Scientist: The target is the bacterial CRISPR-associated endoribonuclease Cas2: MYVVVCYDIVSNRRRARLLKRLKGFLPHVQKSVFEGYVTDARLVELRAMIQREIDLEEDAVRVYHLCGRCIPATEVIGMGTYVEREDDQVV

The starting antibody Fv, with heavy (HC) and light (LC) chains each numbered sequentially, is: VH: EVQLVQSGAEVKKPGSSVKVSCKASGGSFSKYAISWVRQAPGQGLEWMGAIVPAPGLTNYAQKFQGRVTITADESTSTAYMELSSLRSEDTAVYYCAREHYGEDERGYWGQGTLVTVSS VL: NFMLTQPHSVSESPGKTVTISCTRSSGSIDNNFVQWYQQRPGSAPTTVIYEDDQRPSGVPDRFSGSIDSSSNSASLTISGLKTEDEADYYCQSELDGYLRAIFGGGTKLTVL

Predicted structure:
């Protein structure tokens, strides 16, 4: 499945930790945005990691789930790049 | 302060199973990963797997996949590691460890559980 | 799927400084947090550095951790070396961002 993770973290320390751990899950596409393909199992791991890292009273994280037809409708304006599926890149 | 207390030493025969417990006290249990790490005599540390008690999320090292089962009981704040089909090379001290992330800066290790596999 | 290589042993005199290296075989050392553990004979490991360079409460400030991207390595530095620092030291890297770990082979520190 394809997800977009956007975050607004109050603490600089918590934000830096979250950023580094998110790099193990998803491509980093903008300062506070990670997105890409994950399996159902990896999504469970991702949610658990986010809940562990953030302060539930101060911080906010949004996880958007894109449907199959919504992914190619995504527009990248400016200097960004599109995220490609790993196996699509190999072939 | 968090403490991890493990079950006592065990002597096992080849082909049997062992289940080691790790009771956490003095802190939050459910959201923090508990890892299992073993150390054979005179050898280094070897990661076996981990669990996050809520939601019961597990990962295992490939070497142990199919032989190790890690579980947790939130009501008793206890994690368990079960290793099956024991061999003599499974003789080791087995540690549980709770890693720290977020605002909690300390990692905690259990005292270790010696498991001896011999005929 | 990478290895962490540590020297097998290091030695140094009391009061001096020692650095223990931890070199990652593939991928960048910057991709995953590194922890350092101290283990005295007959004892469980204890954490001396977590998340690359953070020191737990109760660990003396003469222990420090660092990352060197150019050599693709992490380092544990112990200054003002004391005889009680004689122990085995392990680096550990997180893998895949969460719930997976790889340990280095360990380094025996002798204080002469």
């Amino acid at each position: 499945m394809y997800v977009v993770v956007c975050y607004d973290i109050v603490s600089n320390r918590r934000r830096a930790r979250l950023l580094k751990r998110l790099k193990g899950f998803l491509p980093h596409v903008q300062k506070s945005v990670f997105e890409g393909y994950v399996t159902d199992a990896r999504l469970v791991e991702l949610r658990a990691m986010i809940q562990r890292e953030i302060d539930l009273e101060e911080d906010a994280v949004r996880v958007y789930h894109l449907c199959g037809r919504c992914i190619p409708a995504t527009e990248v304006i400016g200097m960004g790049t599109y995220v490609e599926r790993e196996d699509d890149q190999v072939v | 302060e968090v403490q991890l207390v493990q079950s006592g030493a065990e002597v096992k025969k080849p082909g049997s199973s062992v289940k080691v417990s790790c009771k956490a006290s003095g802190g939050s249990f459910s959201k923090y990963a508990i890892s299992w790490v073993r150390q054979a005599p005179g050898q280094g540390l070897e990661w076996m797997g981990a669990i996050v008690p809520a939601p019961g999320l597990t990962n295992y090292a490939q070497k142990f996949q199919g032989r190790v089962t890690i579980t947790a009981d939130e009501s008793t704040s206890t994690a368990y590691m079960e290793l099956s089909s024991l061999r003599s090379e499974d003789t080791a001290v087995y540690y549980c460890a709770r890693e720290h992330y977020g605002e909690d800066e300390r990692g905690y290790w259990g005292q270790g559980t010696l498991v001896t596999v011999s005929s | 799927n990478f290895m962490l290589t540590q020297p097998h042993s290091v030695s140094e005199s009391p009061g001096k400084t020692v650095t223990i290296s931890c070199t990652r075989s593939s991928g960048s050392i910057d991709n995953n947090f590194v922890q350092w553990y101290q283990q005295r004979p007959g004892s469980a490991p204890t954490t001396v550095i977590y998340e690359d360079d953070q020191r737990p409460s109760g660990v003396p400030d003469r222990f420090s951790g660092s990352i060197d991207s150019s050599s693709n390595s992490a380092s544990l530095t112990i200054s003002g070396l004391k005889t009680e620092d004689e122990a085995d030291y392990y680096c550990q890297s997180e893998l895949d961002g969460y719930l997976r770990a790889i340990f280095g082979g360990g380094t025996k520190l002798t204080v002469l």

Colleague: All structures and binding outcomes here are computed, not measured.

Scientist: The first candidate is LC D96P, in CDR-L3, where the aspartate grazes target G24 and R42. How would it change the interaction?

Colleague: It is predicted to strengthen it, so this becomes the working design. Proline keeps the same faint contacts, so they don't explain the gain. It may steady the loop by restricting the backbone.

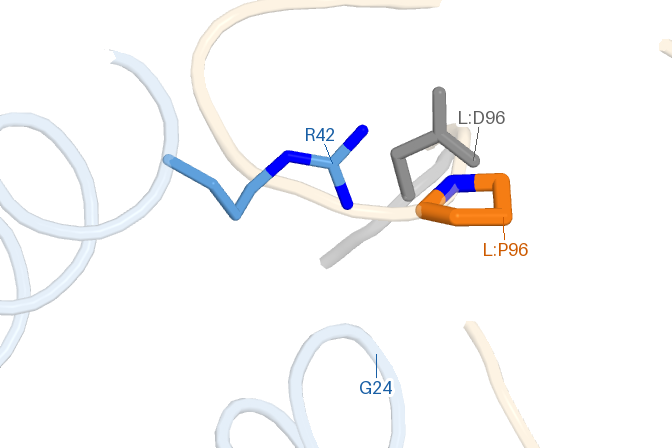
LC D96P beside target G24 and R42, with the old side chain gray, the new one orange and target residues blue. Here and below, any dashes link polar atoms that lie close in one sampled model; the text follows the consensus of the predictions, so the two can differ.

Scientist: The HC K31 backbone hydrogen-bonds to target R52, and LC G97 bonds backbone to backbone with target G24. Following HC K31S and LC G97L, how does binding compare?

Colleague: It is predicted to be far worse than the working design's, and no reliable pose emerges. Leucine may not fit where glycine does, though this pair doesn't separate the two effects.

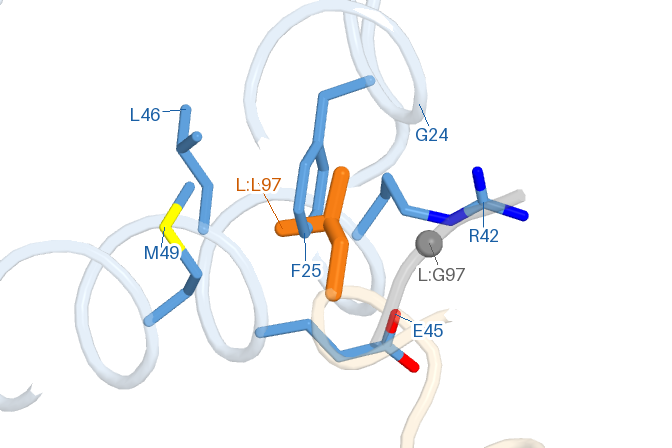
LC G97L laid onto the earlier design's pose, near target G24, F25, R42 and E45.

Scientist: In CDR-H2, HC P55 has no stable contact and HC L57 rests against target E45. After HC P55V and L57I, how well does it bind?

Colleague: Better, by prediction, and both substitutions carry forward. HC V55 meets target A48 and R52, HC I57 sits against A48, and HC V52 now reaches R52, although LC Y98 loses A48. The branched side chains plausibly suit the alanine and the arginine's hydrocarbon stem on this helix.

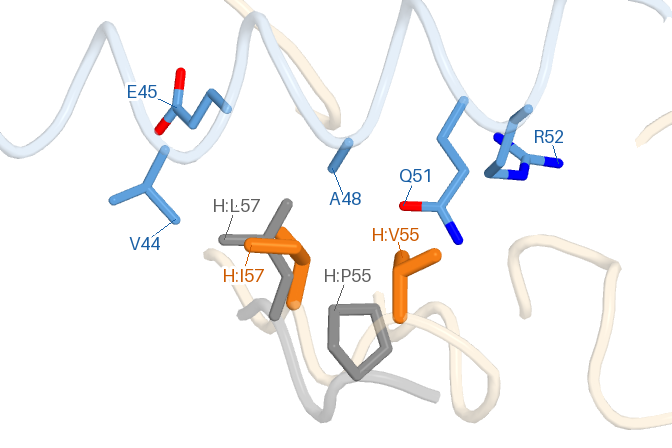
HC P55V and L57I with target E45, A48 and R52.

Scientist: HC E99 forms a salt bridge with target R52, while HC Y101 lies against that arginine and bonds to its backbone. LC Q54 contacts target R13, and LC P96 grazes G24 and R42. What would HC E99R and Y101R with LC Q54K and P96E do?

Colleague: They would greatly weaken predicted binding, leaving no dependable pose. Two new arginines near target R52 probably repel it, but losing the proline could also matter.

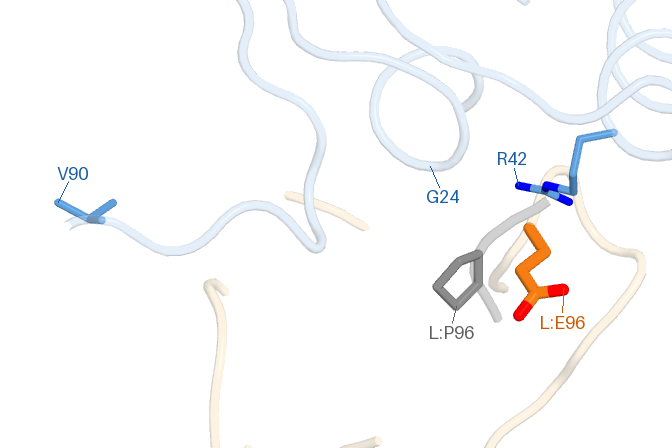
LC P96E with target G24, R42 and V90.

Scientist: HC T58, E103 and G107 lack lasting contacts in the working design, and LC Q54 leans on target R13. How does a candidate with HC T58I, E103D and G107E plus LC Q54K compare?

Colleague: It is modelled to bind better and becomes the working design. HC D103 brushes target R13 and R17, LC K54 only skims R13, and HC I58 and E107 make no stable contact. HC V55 loses target A48, and LC E51 loses its salt bridge to R21. These contacts don't account for the improvement.

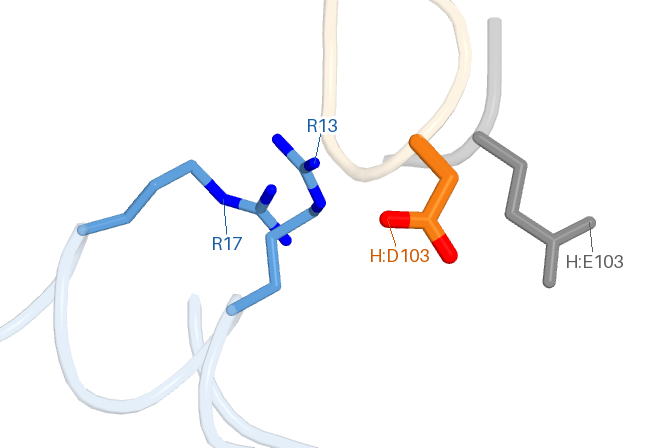
HC E103D with target R13 and R17.

Scientist: LC F33 lies across target R17, K20 and R21, and LC K54 skims R13. How well does it bind after LC F33W and K54P?

Colleague: Less well, the prediction says. Tryptophan covers the same residues, proline loses target R13, and HC V55 regains A48. The larger ring may fit less comfortably, or proline may strain CDR-L2.

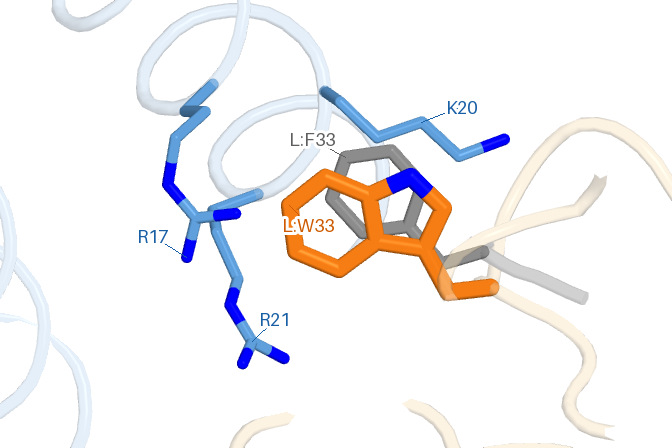
LC F33W with target R17, K20 and R21.

Scientist: LC Y98 nestles among target R21, F25, E45, M49 and R52, hydrogen-bonding to R52 and, through its backbone, to E45. How would LC Y98G change the interaction?

Colleague: It is expected to weaken it sharply, and no credible pose remains. Glycine removes both the ring and its hydroxyl, which suggests that this tyrosine anchors the binder between the target's helices.

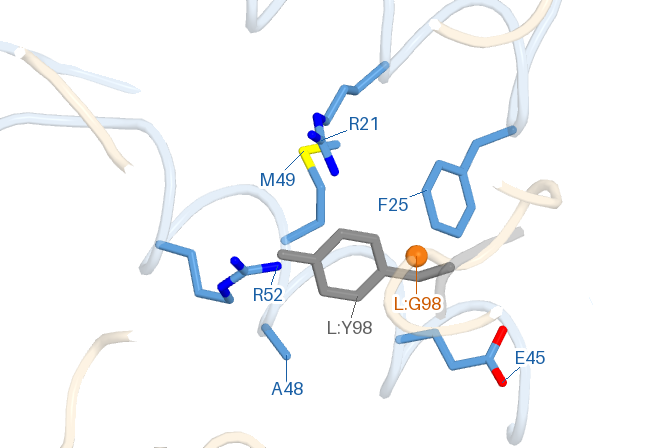
LC Y98G with target R21, F25, E45, M49 and R52.

Scientist: Its neighbor LC L99 has no consistent target contact. Following LC L99D, how does the binder compare with the working design?

Colleague: Its computed binding is far worse. Aspartate gains a salt bridge to target R52, but LC Y98 loses F25 and its backbone bond to E45, while HC V55 shifts from R52 to A48. Leucine probably supports the loop that positions the tyrosine.

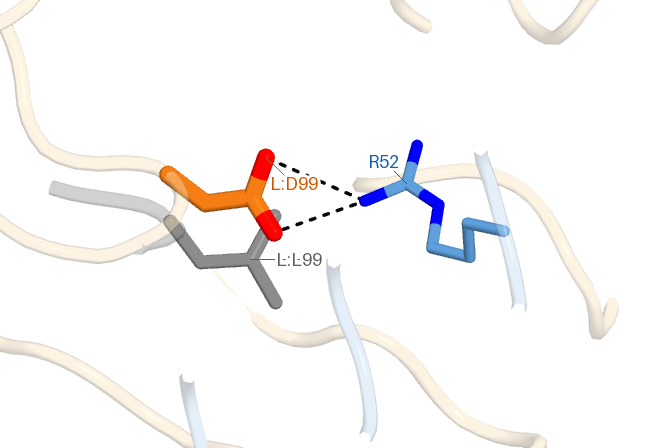
LC L99D with target R52.

Scientist: HC V52 sits against target R52, and LC N31 shares a backbone hydrogen bond with target G24. After HC V52K and LC N31F, how well does it bind?

Colleague: Much less well, by prediction. Phenylalanine meets target K23 but loses the G24 bond, and lysine hardly reaches R52. That arginine loses its bonds to HC K31 and Y101 and its contact with HC V55, engaging HC E99 and H100 instead. Added positive charge may unsettle this cluster, though either substitution could be responsible.

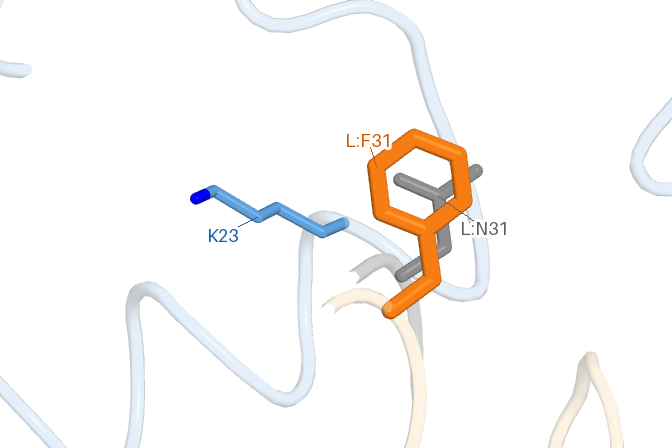
LC N31F with target K23.

Scientist: HC V55 contacts target R52, LC N31 bonds to G24, LC N32 brushes K20 and G24, and LC K54 skims R13. How would HC V55A with LC N31D, N32M and K54P affect binding?

Colleague: They are predicted to weaken it. Alanine loses target R52, and aspartate gives up the G24 bond, merely grazing K20 and K23. Methionine's backbone bonds to K20, and proline still skims R13. The lost contacts seem to outweigh the new bond.

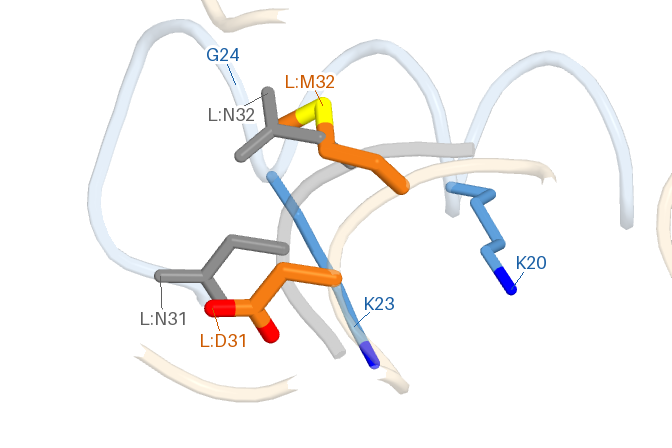
LC N31D and N32M with target K20, K23 and G24.

Scientist: HC A33 just reaches target R52, and LC E94 forms a salt bridge with target R21. How does the candidate with HC A33E and LC E94W compare?

Colleague: It is modelled to bind far worse. The new glutamate only grazes R52, tryptophan only grazes R21, and HC V55 and LC Y98 both lose their packing against R52. Trading a charge pair for a bulky ring is a likely contributor.

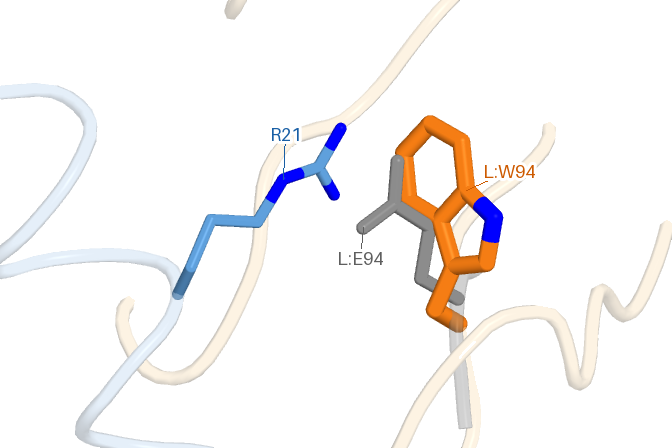
LC E94W with target R21.

Scientist: HC V55 rests on target R52, HC N59 hydrogen-bonds to E45, and LC I29 and K54 lightly touch K20 and R13, respectively. How well does it bind after HC V55L and N59K with LC I29Y and K54Y?

Colleague: Less well, according to the prediction. Each new residue finds a target partner: leucine spans A48 and R52, lysine pairs with E45, the LC Y29 backbone bonds to K20, and LC Y54 meets R13. However, LC D30, G97 and Y98 lose their backbone bonds to target K20, G24 and E45. The larger side chains may nudge the light-chain loops out of place.

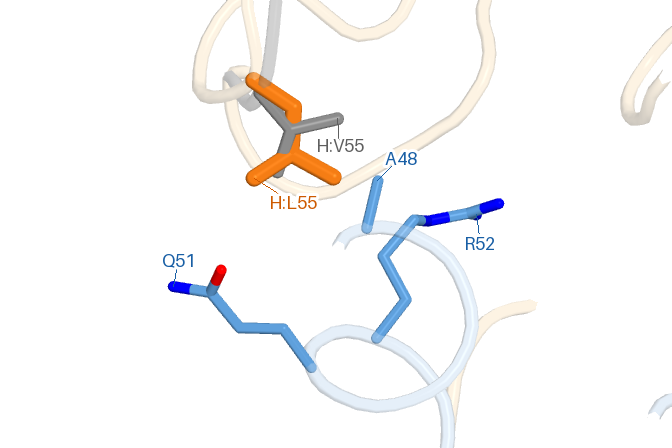
HC V55L with target A48, Q51 and R52.

Scientist: HC Y101 holds target R52, HC G102 brushes R17, LC P96 grazes G24 and R42, and LC G97 bonds to G24. What would HC Y101R and G102L with LC P96V and G97S do?

Colleague: They would greatly weaken the computed interaction. Leucine gains packing against target R13, R14 and R17, and valine against F25. But HC R101, while keeping tyrosine's contacts, puts positive charge beside target R52. Serine loses the G24 bond, and LC Y98 loses F25 and its E45 bond. Repulsion and a displaced CDR-L3 may both contribute.

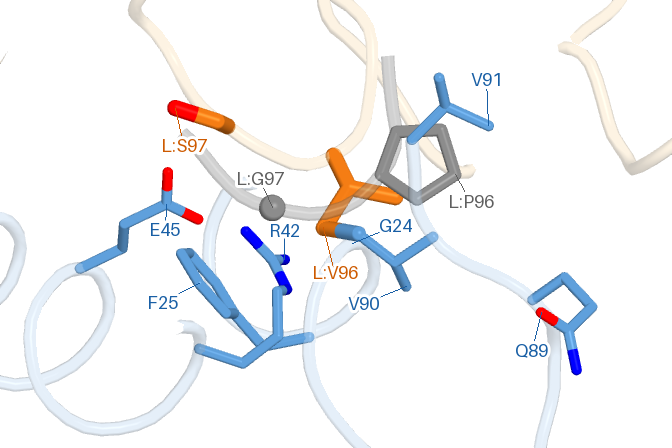
LC P96V and G97S with target G24, F25, E45 and V91.

Scientist: Following LC G97L alone, replacing the glycine bonded to target G24, how does binding compare?

Colleague: It is predicted to be far worse. Leucine reaches target R42, V90 and V91, but the G24 bond disappears, and LC Y98 loses its E45 bond and R52 packing. Glycine probably permits a close approach or backbone shape that a side chain disrupts.

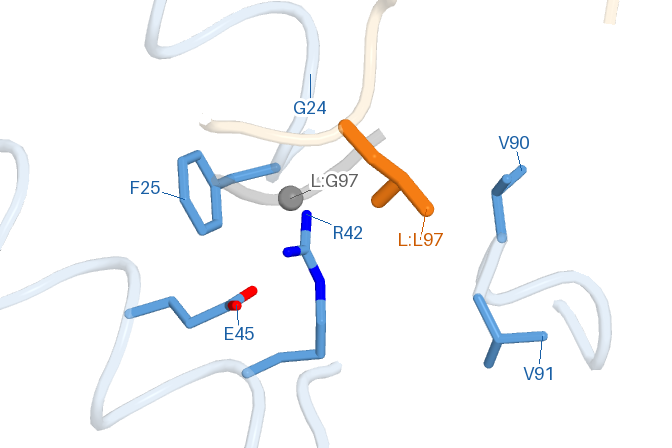
LC G97L with target G24, R42, V90 and V91.

Scientist: HC Y101 and LC Y98 both grip target R52, with Y98 also against R21, F25, E45 and M49. HC G102 brushes target R17, and LC P96 skims G24 and R42. After HC Y101D and G102Y with LC P96Q and Y98E, how well does it bind?

Colleague: Much less well is the expectation, with no trustworthy pose. Acidic side chains apparently cannot replace the two rings, even beside arginines, though no substitution is isolated here.

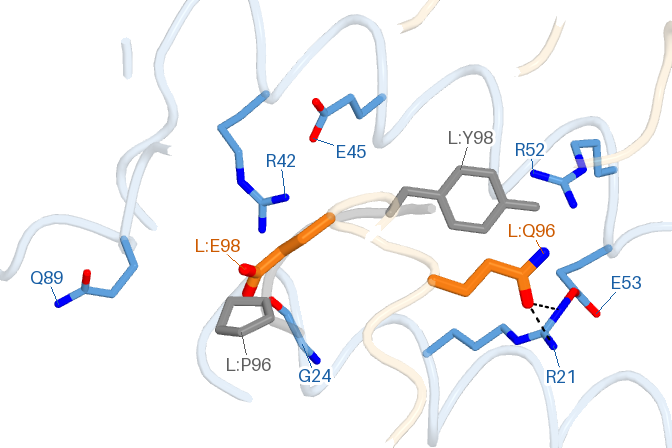
LC Y98E and P96Q with target R21, G24, R42, E45 and R52.

Scientist: How would LC N31E change the interaction, given the asparagine's backbone bond to target G24?

Colleague: It is predicted to weaken it. Glutamate only brushes target K20, K23 and G24, forming no salt bridge. The backbone bond is lost, as in the phenylalanine and aspartate candidates, so asparagine may help shape CDR-L1 for it.

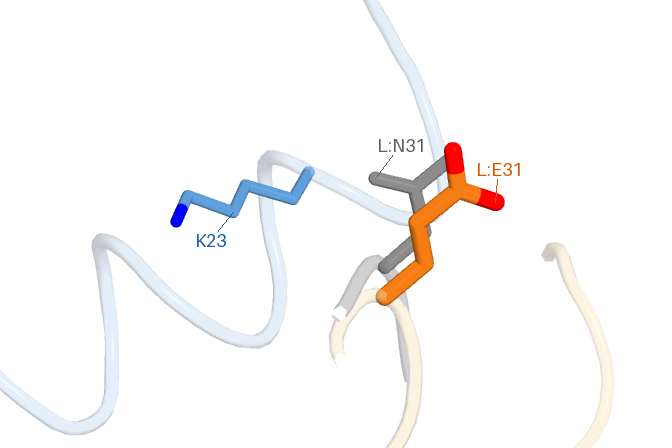
LC N31E with target K23.

Scientist: Which design is best overall?

Colleague: The fifth candidate, carrying HC P55V, L57I, T58I, E103D and G107E with LC Q54K and P96 in place of D96. It is predicted to bind far better than the start, with moderate confidence in its interface. Its sequence is: VH: EVQLVQSGAEVKKPGSSVKVSCKASGGSFSKYAISWVRQAPGQGLEWMGAIVPAVGIINYAQKFQGRVTITADESTSTAYMELSSLRSEDTAVYYCAREHYGDDEREYWGQGTLVTVSS VL: NFMLTQPHSVSESPGKTVTISCTRSSGSIDNNFVQWYQQRPGSAPTTVIYEDDKRPSGVPDRFSGSIDSSSNSASLTISGLKTEDEADYYCQSELPGYLRAIFGGGTKLTVL

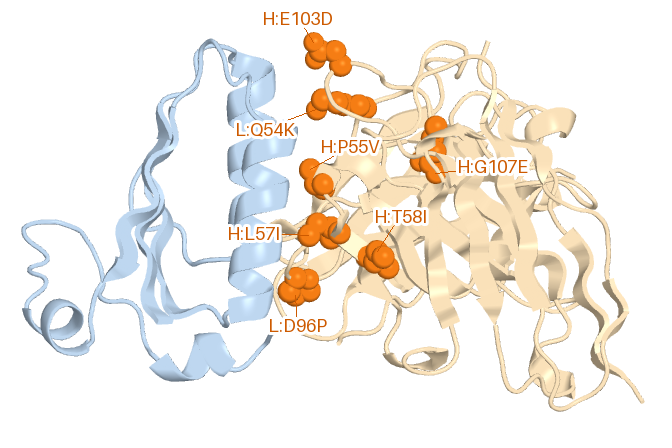
The final complex, with the target pale blue, the binder pale orange and side chains that differ from the start as orange spheres.

Scientist: What does this target want from a binder?

Colleague: The predictions favor aromatic packing against its arginine-rich helices: LC Y98 among target R21, F25, E45, M49 and R52, LC F33 across R17, K20 and R21, and HC Y101 on R52. Branched hydrophobic residues at HC 52, 55 and 57 cover target R52 and A48. Acidic LC D52 and E94 pair with target K20 and R21, while HC N59 and LC R100 engage target E45.

They also favor LC N31 and G97, whose backbones bond to target G24, and LC P96 and L99, which probably hold CDR-L3 in shape. They argue against removing the LC Y98 ring, adding a side chain at LC 97 and, less certainly, placing positive charge near target R52. New contacts gained at the expense of the light chain's backbone bonds consistently come with weaker predicted binding.